# Side-chain changes in an antibody Fv against NifZ

The target is the nitrogen fixation protein NifZ from Clostridium.

Target sequence: MKFNKNDRVKVIKDITNSYDDVLGETGTIKAISCTDNKNYVYFIDCDNNVGGWSNNQLNIKDGHGISCLEEEIELIK

Starting Fv, numbered sequentially along each chain: VH: QVQLVQSGAEVKKPGASVKVSCKGSGYISKNSYFHWVRQAPGQRLEWIGEIIREFNFTMYNQKFKGRVTLTVDISASTAYMELSSLRSEDTAVYYCARSILLQHEFDIWGQGTLVTVSS VL: DVVMTQSPLSLPVTPGEPASISCRSSQSLLHEDGKNYLNWYLQKPGQSPQLLIYGASNRASGVPDRFSGSGSGTDFTLKISRVEAEDVGVYYCMQPRHRPWTFGQGTKVEIK

Co-folded model of the target and the binder:
């Protein structure tokens, strides 16, 4: 697991094509899921509305939620 | 083998609400998305929205936002779609479908639920 | 919303003959990653839809190799090299590139 909850990250690749125009977007990791293959998926509260998901339980505003693989993001300060 | 089994047909009056269930059998990965798609008679398939089984992340086609609510009961392995303020135009077969997280294809579909809205 | 347009809408075929279905999108489905985000589904009579092709050209698991997809950008084609009786139904293209995800009108394939 390369990243932790509350890490600040930037989207550097869009391999999954989950959302339009997310390259370069920044946000905060709010949740992490792991598959049986030890592949991690990171749920990110983007700083901007990117046409993504909402999640009231995690306080993610409408359109700010995205999901990324480890290789799609990098740590920022 | 994973199957999606939906609740039975519904007949509703305009202005009512309907709640359709979609129960997964077999192993359903926590990384699964449940999608809802409808098909009115003689019309094309129409994507309603999606919910991530884990964490209940939702996204709706803007056409349905404000009238549709998607939920998941993880312990019952069941997804739900509730559509309110029904109109005759909402008469359709409603499908649930599954995709795996970060994949863009619906690999497993429920059998469909006919919802009829008539006075 | 991205408009998906299929041609033809009705396609009667003789068993053993090839069939071809066109799908056009109002916006490019080609992503910066070099992949085209276009799926094909078949809805057989009385059944729910089933996935045939994803990513424009990849056959889903269990799909016979007589089915093939091709195309890029805004123009896509599904081909059936030799139509069999079990191939009857309505074929839909679908784009998962731009939300909301949208489907074509469908192409009804019939044996006669």
């Amino acid at each position: 697991m390369k990243f932790n909850k509350n890490d600040r990250v930037k989207v550097i690749k869009d391999i999954t094509n989950s959302y339009d125009d997310v390259l370069g977007e920044t946000g905060t990791i709010k949740a992490i899921s792991c598959t049986d293959n030890k592949n991690y998926v990171y749920f990110i509260d983007c700083d901007n509305n990117v046409g993504g998901w909402s999640n009231n339980q995690l306080n993610i505003k409408d359109g700010h939620g995205i999901s990324c693989l480890e290789e799609e993001i990098e740590l920022i300060k | 083998q994973v199957q999606l089994v939906q609740s039975g047909a519904e007949v509703k009056k305009p202005g009512a609400s309907v709640k359709v269930s979609c129960k997964g059998s077999g192993y359903i990965s926590k990384n699964s998305y449940f999608h809802w798609v409808r098909q009115a008679p003689g019309q094309r398939l129409e994507w309603i929205g999606e919910i991530i089984r884990e964490f209940n992340f939702t996204m709706y086609n803007q056409k349905f936002k404000g009238r549709v609510t998607l939920t998941v009961d993880i312990s019952a392995s069941t997804a739900y779609m509730e559509l309110s303020s029904l109109r005759s135009e909402d008469t359709a077969v409603y499908y649930c479908a599954r995709s795996i997280l970060l994949q863009h294809e619906f690999d497993i579909w429920g059998q469909g639920t006919l919802v009829t809205v008539s006075s | 919303d991205v408009v998906m347009t299929q041609s033809p809408l009705s396609l009667p075929v003789t068993p053993g003959e090839p069939a071809s279905i066109s799908c056009r999108s109002s916006q490019s489905l080609l992503h910066e990653d070099g992949k085209n985000y276009l799926n094909w589904y078949l809805q057989k009579p009385g059944q729910s839809p089933q996935l045939l092709i994803y990513g424009a050209s990849n056959r889903a698991s269990g799909v016979p190799d007589r089915f093939s997809g091709s195309g890029s950008g805004t123009d896509f084609t599904l081909k059936i090299s030799r139509v069999e009786a079990e191939d009857v139904g309505v074929y839909y293209c679908m784009q998962p590139r731009h939300r909301p995800w949208t489907f074509g009108q469908g192409t009804k394939v019939e044996i006669k």

All structures and binding outcomes here come from computation, and none has been measured.

## 1. VH p.Tyr33Ile

VH p.Tyr33Ile, in CDR-H1, is predicted to improve binding greatly over the starting design, our first reference. The tyrosine rests against target Trp53, whereas the smaller isoleucine has no steady partner. Nearby, VH Lys30 gains a hydrogen bond to the target Cys34 backbone and contact with Thr35, while VL His31 replaces VH His104 in bonding to the target Thr16 backbone. Removing the bulky ring may let the loops settle more comfortably. This mutant becomes the reference.

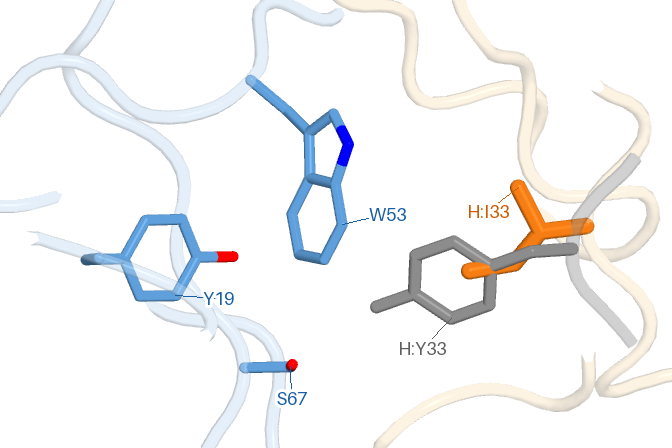
VH p.Tyr33Ile, with the old side chain in gray, the new one in orange, and target Tyr19, Trp53 and Ser67 in blue. Only one of the repeated predictions is pictured each time, with dashes for its possible hydrogen bonds; the text counts only contacts that most of the models share.

## 2. VH p.Thr58Ile

Predicted binding stays about level with VH p.Thr58Ile, in CDR-H2. Isoleucine lacks threonine's hydroxyl, but the backbone-to-backbone hydrogen bond with target Ser54 survives. The position probably works mainly through its main chain. The reference keeps threonine.

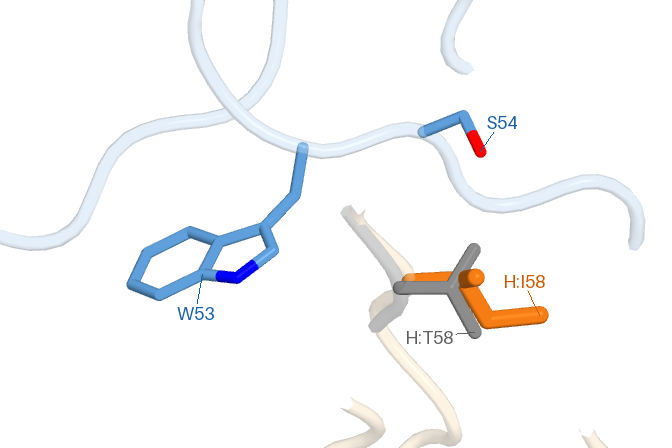
VH p.Thr58Ile beside target Trp53 and Ser54.

## 3. VH p.Phe57Tyr and VH p.Leu102Phe

Together, VH p.Phe57Tyr in CDR-H2 and VH p.Leu102Phe in CDR-H3 are predicted to impair binding severely. VH Phe57 lies against target Phe43, Trp53, Asn55, Leu58 and Ile60, and tyrosine loses Ile60. At VH 102, phenylalanine keeps leucine's contacts with target Thr16 and Leu69 and adds Val41, Ser67 and Cys68.

Touching more of the target need not mean fitting it better. A hydroxyl on a largely nonpolar patch or crowding by the new ring could be responsible, but this pair cannot separate them. Neither change is kept.

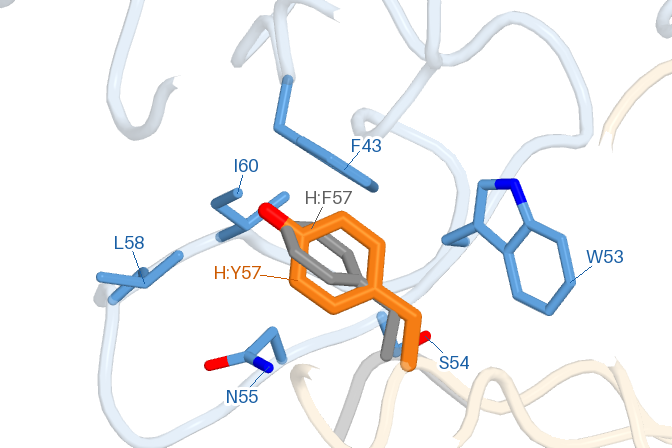
VH p.Phe57Tyr among target Phe43, Trp53, Asn55, Leu58 and Ile60.

## 4. VH p.His104Lys

In CDR-H3, VH p.His104Lys makes little difference to predicted binding. Histidine leans on target Asn17, while the flexible lysine only grazes Thr16, Asn17 and Ser18. VL His31, Pro96 and Arg97 also lose contacts with this target loop, suggesting that some interactions here are dispensable. The reference stands.

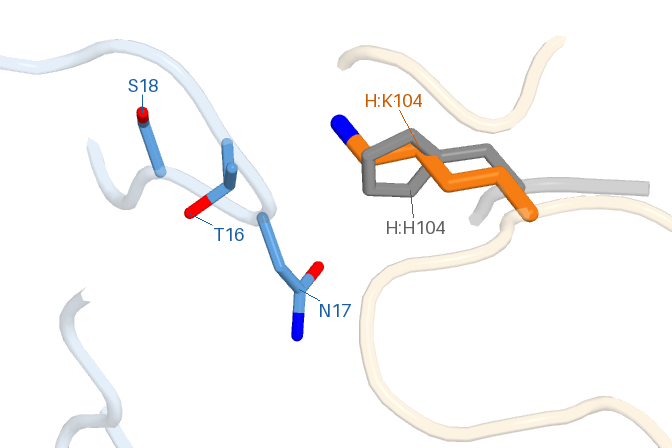
VH p.His104Lys next to target Thr16, Asn17 and Ser18.

## 5. VL p.Glu32Pro

Binding is predicted to be essentially unchanged by VL p.Glu32Pro, in CDR-L1. Glutamate only brushes target Leu23, and proline makes no lasting contact. Neighboring VL His31 shifts its hydrogen bond from the target Thr16 backbone to Asp14. This peripheral position seems to tolerate both a lost charge and a stiffer backbone. The change is not carried forward.

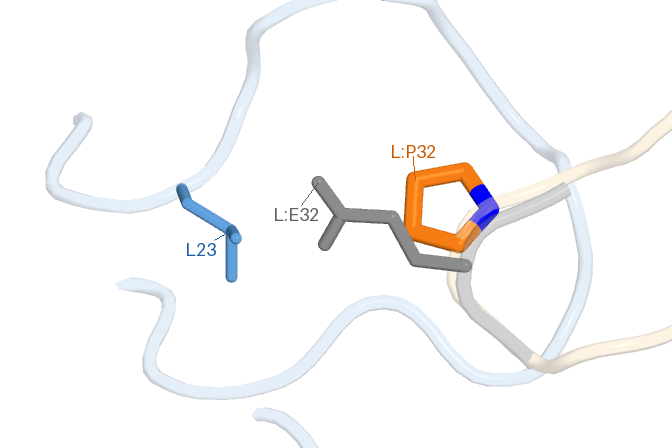
VL p.Glu32Pro with target Leu23.

## 6. VH p.Asn56Gly

The CDR-H2 change VH p.Asn56Gly is predicted to improve binding. Both residues merely skim target Ser54 and Asn55, so direct contacts do not explain the gain. Farther away, VL His31 trades its bond to target Thr16 for one to Asp14, and some contacts with target Asn17 lapse. Glycine allows unusual backbone angles and may ease the loop between VH Phe55 and Phe57. This mutant is the new reference.

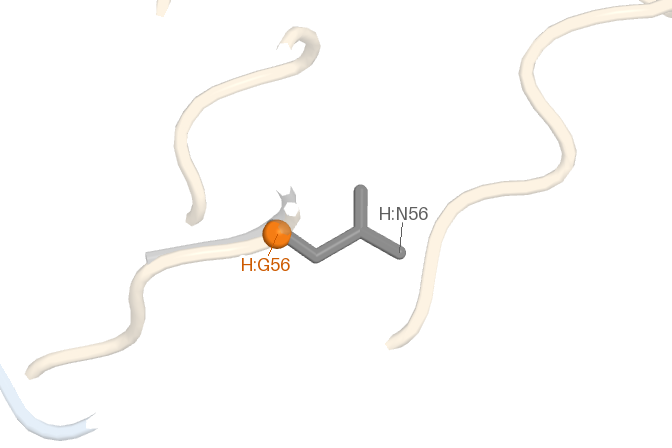
VH p.Asn56Gly, with no target residue near enough to be drawn.

## 7. VH p.Phe57Leu

VH p.Phe57Leu is predicted to impair binding. Leucine still meets target Phe43, Trp53, Asn55 and Ile60, but Leu58 passes to VH Phe55, and VH Thr58 loses a hydrogen bond to target Ser54. Hydrophobicity alone appears insufficient: a branched side chain probably covers this patch less well than a flat ring. Phenylalanine stays.

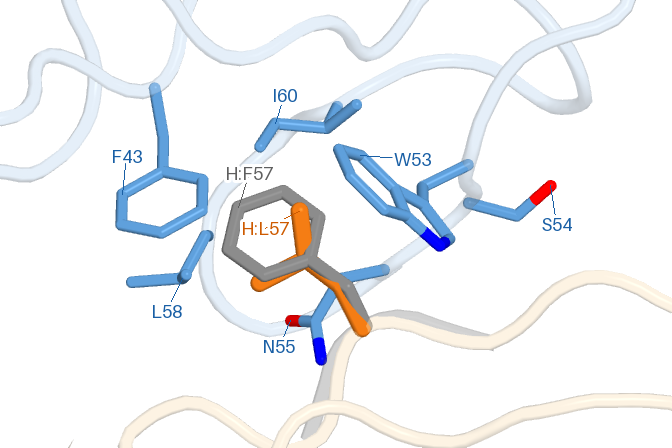
VH p.Phe57Leu with target Phe43, Trp53, Asn55, Leu58 and Ile60.

## 8. VH p.Glu54His and VH p.Phe57Gln

Combining VH p.Glu54His and VH p.Phe57Gln in CDR-H2 is predicted to impair binding greatly. Histidine preserves glutamate's hydrogen bond to target Ser33 and adds contact with Phe43. Glutamine retains target Trp53 and Asn55 but gives up the nonpolar Phe43, Leu58 and Ile60. VH Ile52 also leaves target Phe43, and VH Lys30 leaves target Cys34 and Thr35. A polar amide on a hydrophobic patch is a plausible cause, although neither change is tested alone. Both are dropped.

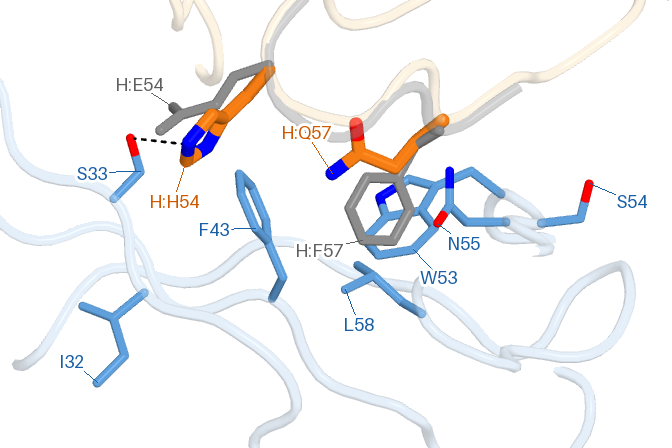
VH p.Phe57Gln and VH p.Glu54His with target Ser33, Phe43, Trp53, Asn55 and Leu58.

## 9. VH p.Ile52Leu and VL p.Asp33Asn

Pairing VH p.Ile52Leu in CDR-H2 with VL p.Asp33Asn in CDR-L1 is predicted to improve binding. Leucine, like isoleucine, sits against target Phe43 and Trp53. The aspartate hardly reaches target Asp14 and Ile15, whereas asparagine forms a hydrogen bond to the Ile15 backbone. VH Ile33, Met59 and His104 gain contact with target Trp53, Tyr19 and Asn17, respectively, though VH Phe55 loses target Ile32.

The amide supplies a hydrogen-bond donor and removes a negative charge near target Asp14, while leucine's different branching may suit the aromatic surface. Either or both could account for the gain, and both enter the reference.

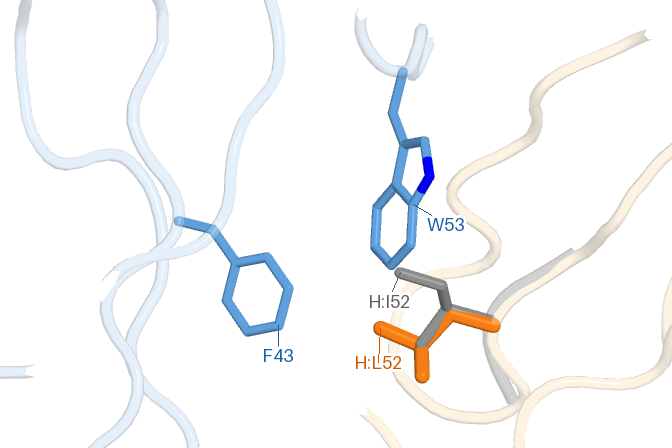
VH p.Ile52Leu beside target Phe43 and Trp53.

## 10. VH p.Leu102Met

With VH p.Leu102Met, predicted binding holds steady. Methionine keeps leucine's contacts with target Thr16, Val41 and Leu69 and extends to Ser67 and Cys68. Phenylalanine reaches the same residues in mutant 3, and neither mutant shows an advantage from that wider reach. Leucine may already cover the useful surface, and it remains in the reference.

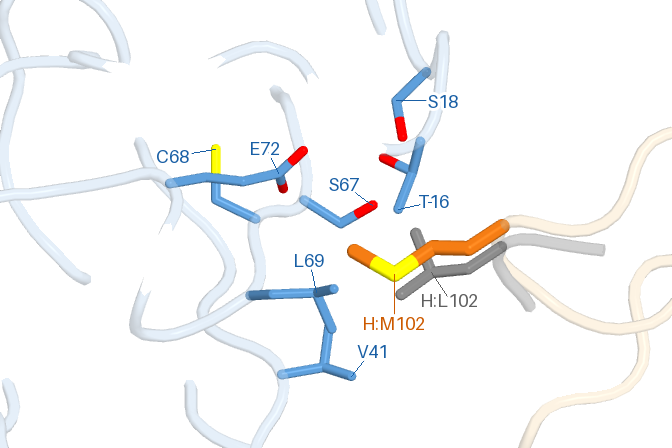
VH p.Leu102Met among target Thr16, Val41, Ser67, Cys68 and Leu69.

## 11. VL p.Arg99Gln

In CDR-L3, VL p.Arg99Gln is predicted to impair binding. Arginine donates a hydrogen bond to the target Ser18 backbone, while glutamine makes only glancing contact with Ser18, Tyr19, Asp20 and Gly51. VH His104 also stops resting on target Asn17. Glutamine can donate hydrogen bonds too, so arginine's length, or its positive charge near target Asp20, probably matters. The reference is unchanged.

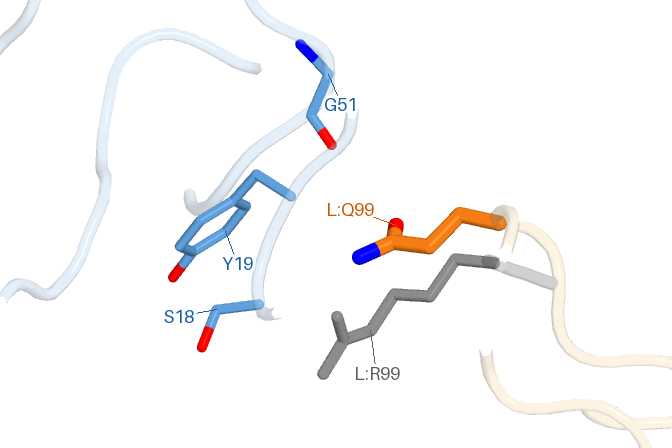
VL p.Arg99Gln near target Ser18, Tyr19 and Gly51.

## 12. VH p.Phe57Ile

The prediction for VH p.Phe57Ile is impaired binding. Isoleucine touches target Phe43, Trp53 and Asn55 but misses Leu58 and Ile60. Target Trp53 also loses its contact with VH Ile33 and its hydrogen bond with VH Glu50. A new bond from VH Tyr27 to target Asp36 evidently does not compensate. As with leucine, an aliphatic side chain seems unable to span the patch, and the change is discarded.

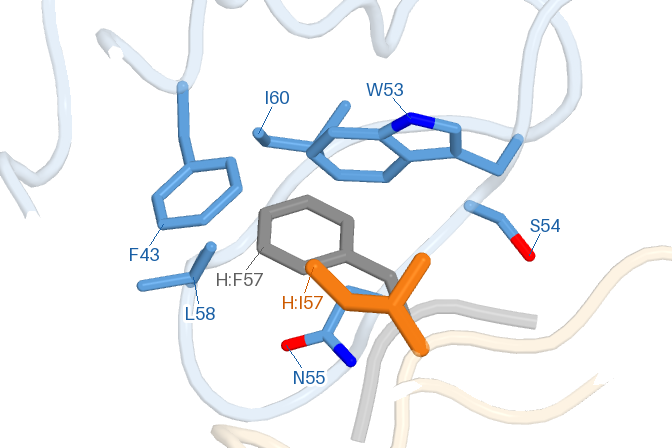
VH p.Phe57Ile facing target Phe43, Trp53, Asn55, Leu58 and Ile60.

## 13. VH p.His104Tyr

VH p.His104Tyr is predicted to leave binding much as it is. In the current reference, histidine bonds to the backbone of target Thr16 and Asn17 and rests on Asn17. Tyrosine does the same and adds a bond to the Ser18 backbone, while VL Arg97 loses its packing against target Asn17. With lysine also neutral, this position seems permissive, perhaps because bonds to the target merely replace bonds to water. Histidine is retained.

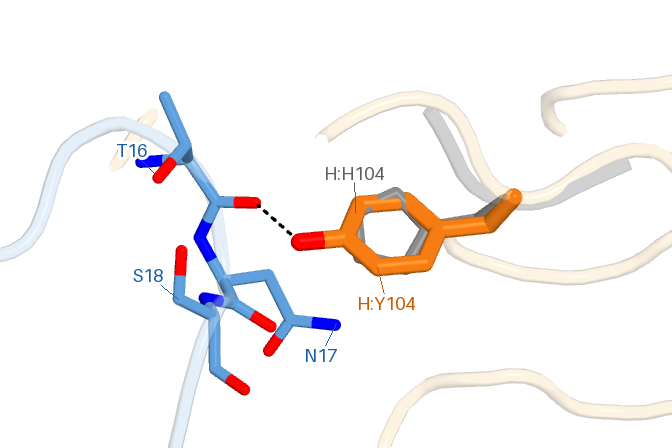
VH p.His104Tyr alongside target Thr16, Asn17 and Ser18.

## 14. VH p.Phe57Tyr

On its own, VH p.Phe57Tyr is predicted to impair binding. The ring stays against target Phe43, Trp53 and Asn55 but loses Leu58 and Ile60, and VH Glu50 and Leu101 lose interactions with target Trp53. A hydroxyl is costly to bury without a partner and may displace the ring. This suggests that tyrosine contributes to the larger loss in mutant 3, although the reference there differs. Phenylalanine again stays.

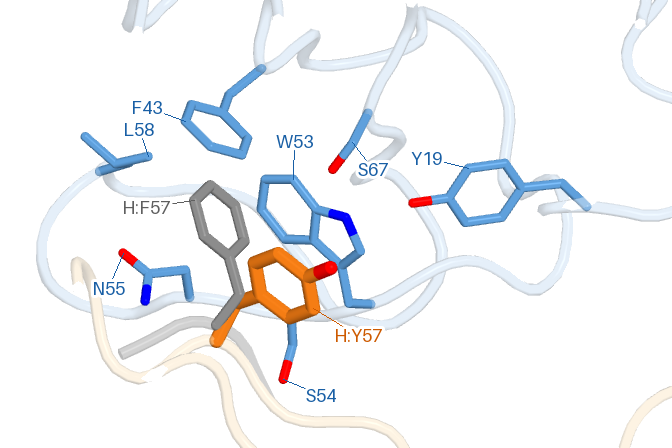
VH p.Phe57Tyr with target Tyr19, Phe43, Trp53, Asn55 and Leu58.

## 15. VH p.Glu50Val and VL p.Arg97Leu

VH p.Glu50Val in CDR-H2 and VL p.Arg97Leu in CDR-L3 are jointly predicted to impair binding sharply. Valine touches target Trp53 but cannot reproduce glutamate's hydrogen bond to it. Arginine packs against and hydrogen-bonds to target Asn17 and forms a salt bridge with Asp20, whereas leucine scarcely reaches either. Nonpolar side chains seem poor substitutes for these polar pairings, though the loss cannot be divided between the changes. Neither is adopted.

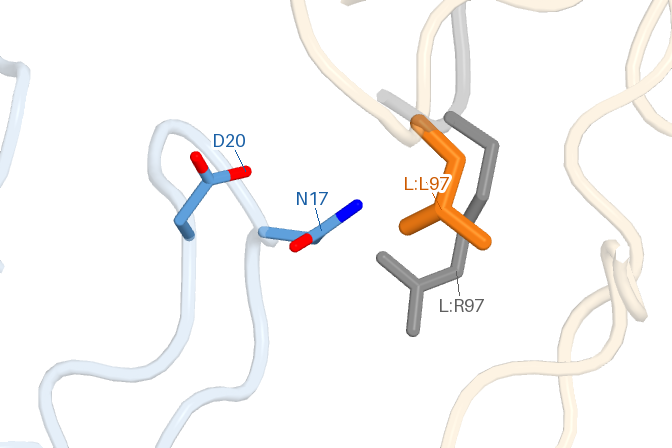
VL p.Arg97Leu beside target Asn17 and Asp20.

## 16. VH p.Leu52Pro and VH p.Leu101Ile

A large impairment of binding is predicted for VH p.Leu52Pro in CDR-H2 with VH p.Leu101Ile in CDR-H3. In the reference, both leucines lie against target Phe43 and Trp53, and VH Leu101 also meets target Val41. The mutant cannot be placed reliably on the target, so there are no new contacts to interpret. Proline might distort its loop, or isoleucine's branching might spoil the fit. Both leucines remain.

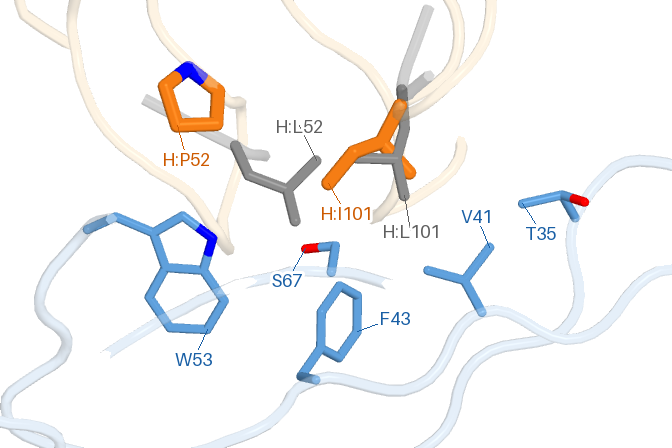
VH p.Leu101Ile and VH p.Leu52Pro with target Thr35, Val41, Phe43, Trp53 and Ser67.

## 17. VH p.Asn31Leu

No appreciable shift in binding is predicted for VH p.Asn31Leu, in CDR-H1. Asparagine and leucine are similar in size and both rest on target Thr35, so the amide appears unnecessary. VH Lys30 loses its hold on target Cys34 and Thr35, and VH Met59 leaves target Tyr19, without evident net cost. The reference keeps asparagine.

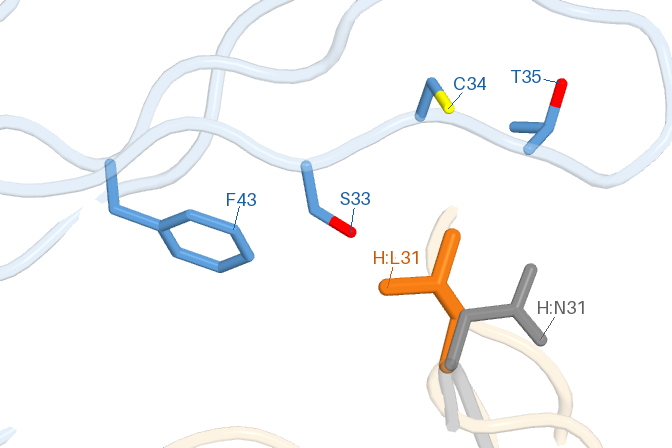
VH p.Asn31Leu near target Ser33, Cys34, Thr35 and Phe43.

## 18. VH p.Lys30Ile

Also in CDR-H1, VH p.Lys30Ile is predicted to be roughly neutral for binding. Lysine bonds to the target Cys34 backbone and lies along Thr35, while isoleucine only brushes Thr35. VH Phe55 regains contact with target Ile32. Since the lysine's contacts seem expendable, their appearance in mutant 1 probably does not explain that large gain by itself. The reference stands.

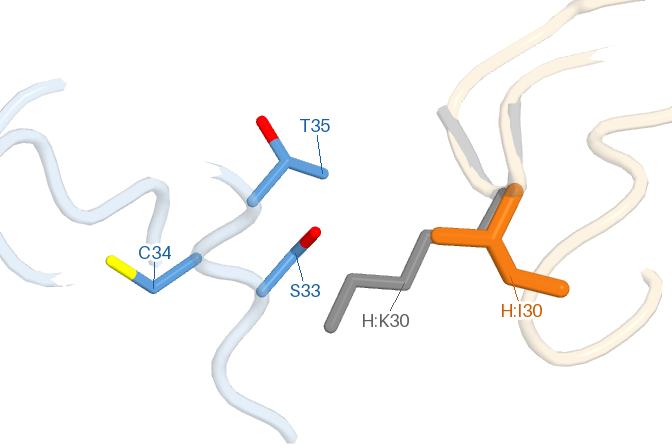
VH p.Lys30Ile next to target Ser33, Cys34 and Thr35.

## The final design and what the predictions favor

The best design is mutant 9, which carries VH p.Tyr33Ile, VH p.Ile52Leu, VH p.Asn56Gly and VL p.Asp33Asn. It is predicted to bind far better than the start, and its interface is modelled with confidence.

Final Fv: VH: QVQLVQSGAEVKKPGASVKVSCKGSGYISKNSIFHWVRQAPGQRLEWIGEILREFGFTMYNQKFKGRVTLTVDISASTAYMELSSLRSEDTAVYYCARSILLQHEFDIWGQGTLVTVSS VL: DVVMTQSPLSLPVTPGEPASISCRSSQSLLHENGKNYLNWYLQKPGQSPQLLIYGASNRASGVPDRFSGSGSGTDFTLKISRVEAEDVGVYYCMQPRHRPWTFGQGTKVEIK

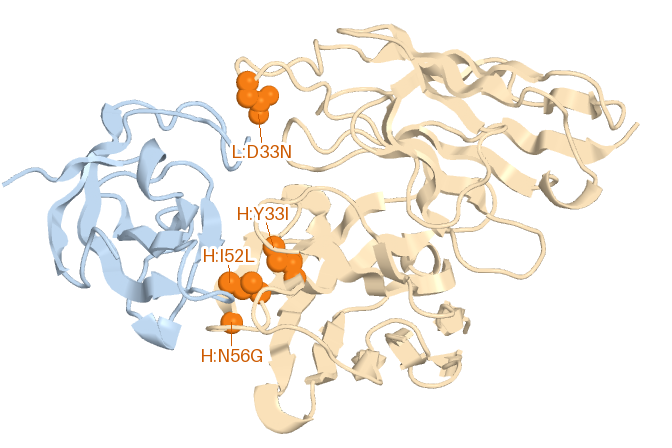
The whole final complex, with the target in pale blue, the binder in pale orange, and the side chains that differ from the start as orange spheres.

The predictions favor a closely fitted nonpolar surface over target Phe43 and Trp53, supplied by VH Leu52, Phe57 and Leu101. The clearest preference is for phenylalanine at VH 57, where it also reaches target Leu58 and Ile60; leucine, isoleucine and tyrosine each fall short. Around this core, isoleucine is favored over tyrosine at VH 33, and glycine over asparagine at VH 56.

Along the target loop from Asp14 to Asp20, the predictions favor polar partners. VL Arg99 bonds to the target Ser18 backbone and is preferred to the shorter glutamine. Paired changes give less direct support to VL Arg97 at target Asn17 and Asp20, to VL Asn33 at the target Ile15 backbone and, back in the core, to VH Glu50 at target Trp53.

The combinations to avoid are those that replace VH Phe57, strip the charges from VH 50 and VL 97 together, or put proline at VH 52 with isoleucine at VH 101. By contrast, VH 30, 31, 58, 102 and 104 and VL 32 tolerate the single changes tried, and extra contacts there bring no predicted gain in binding.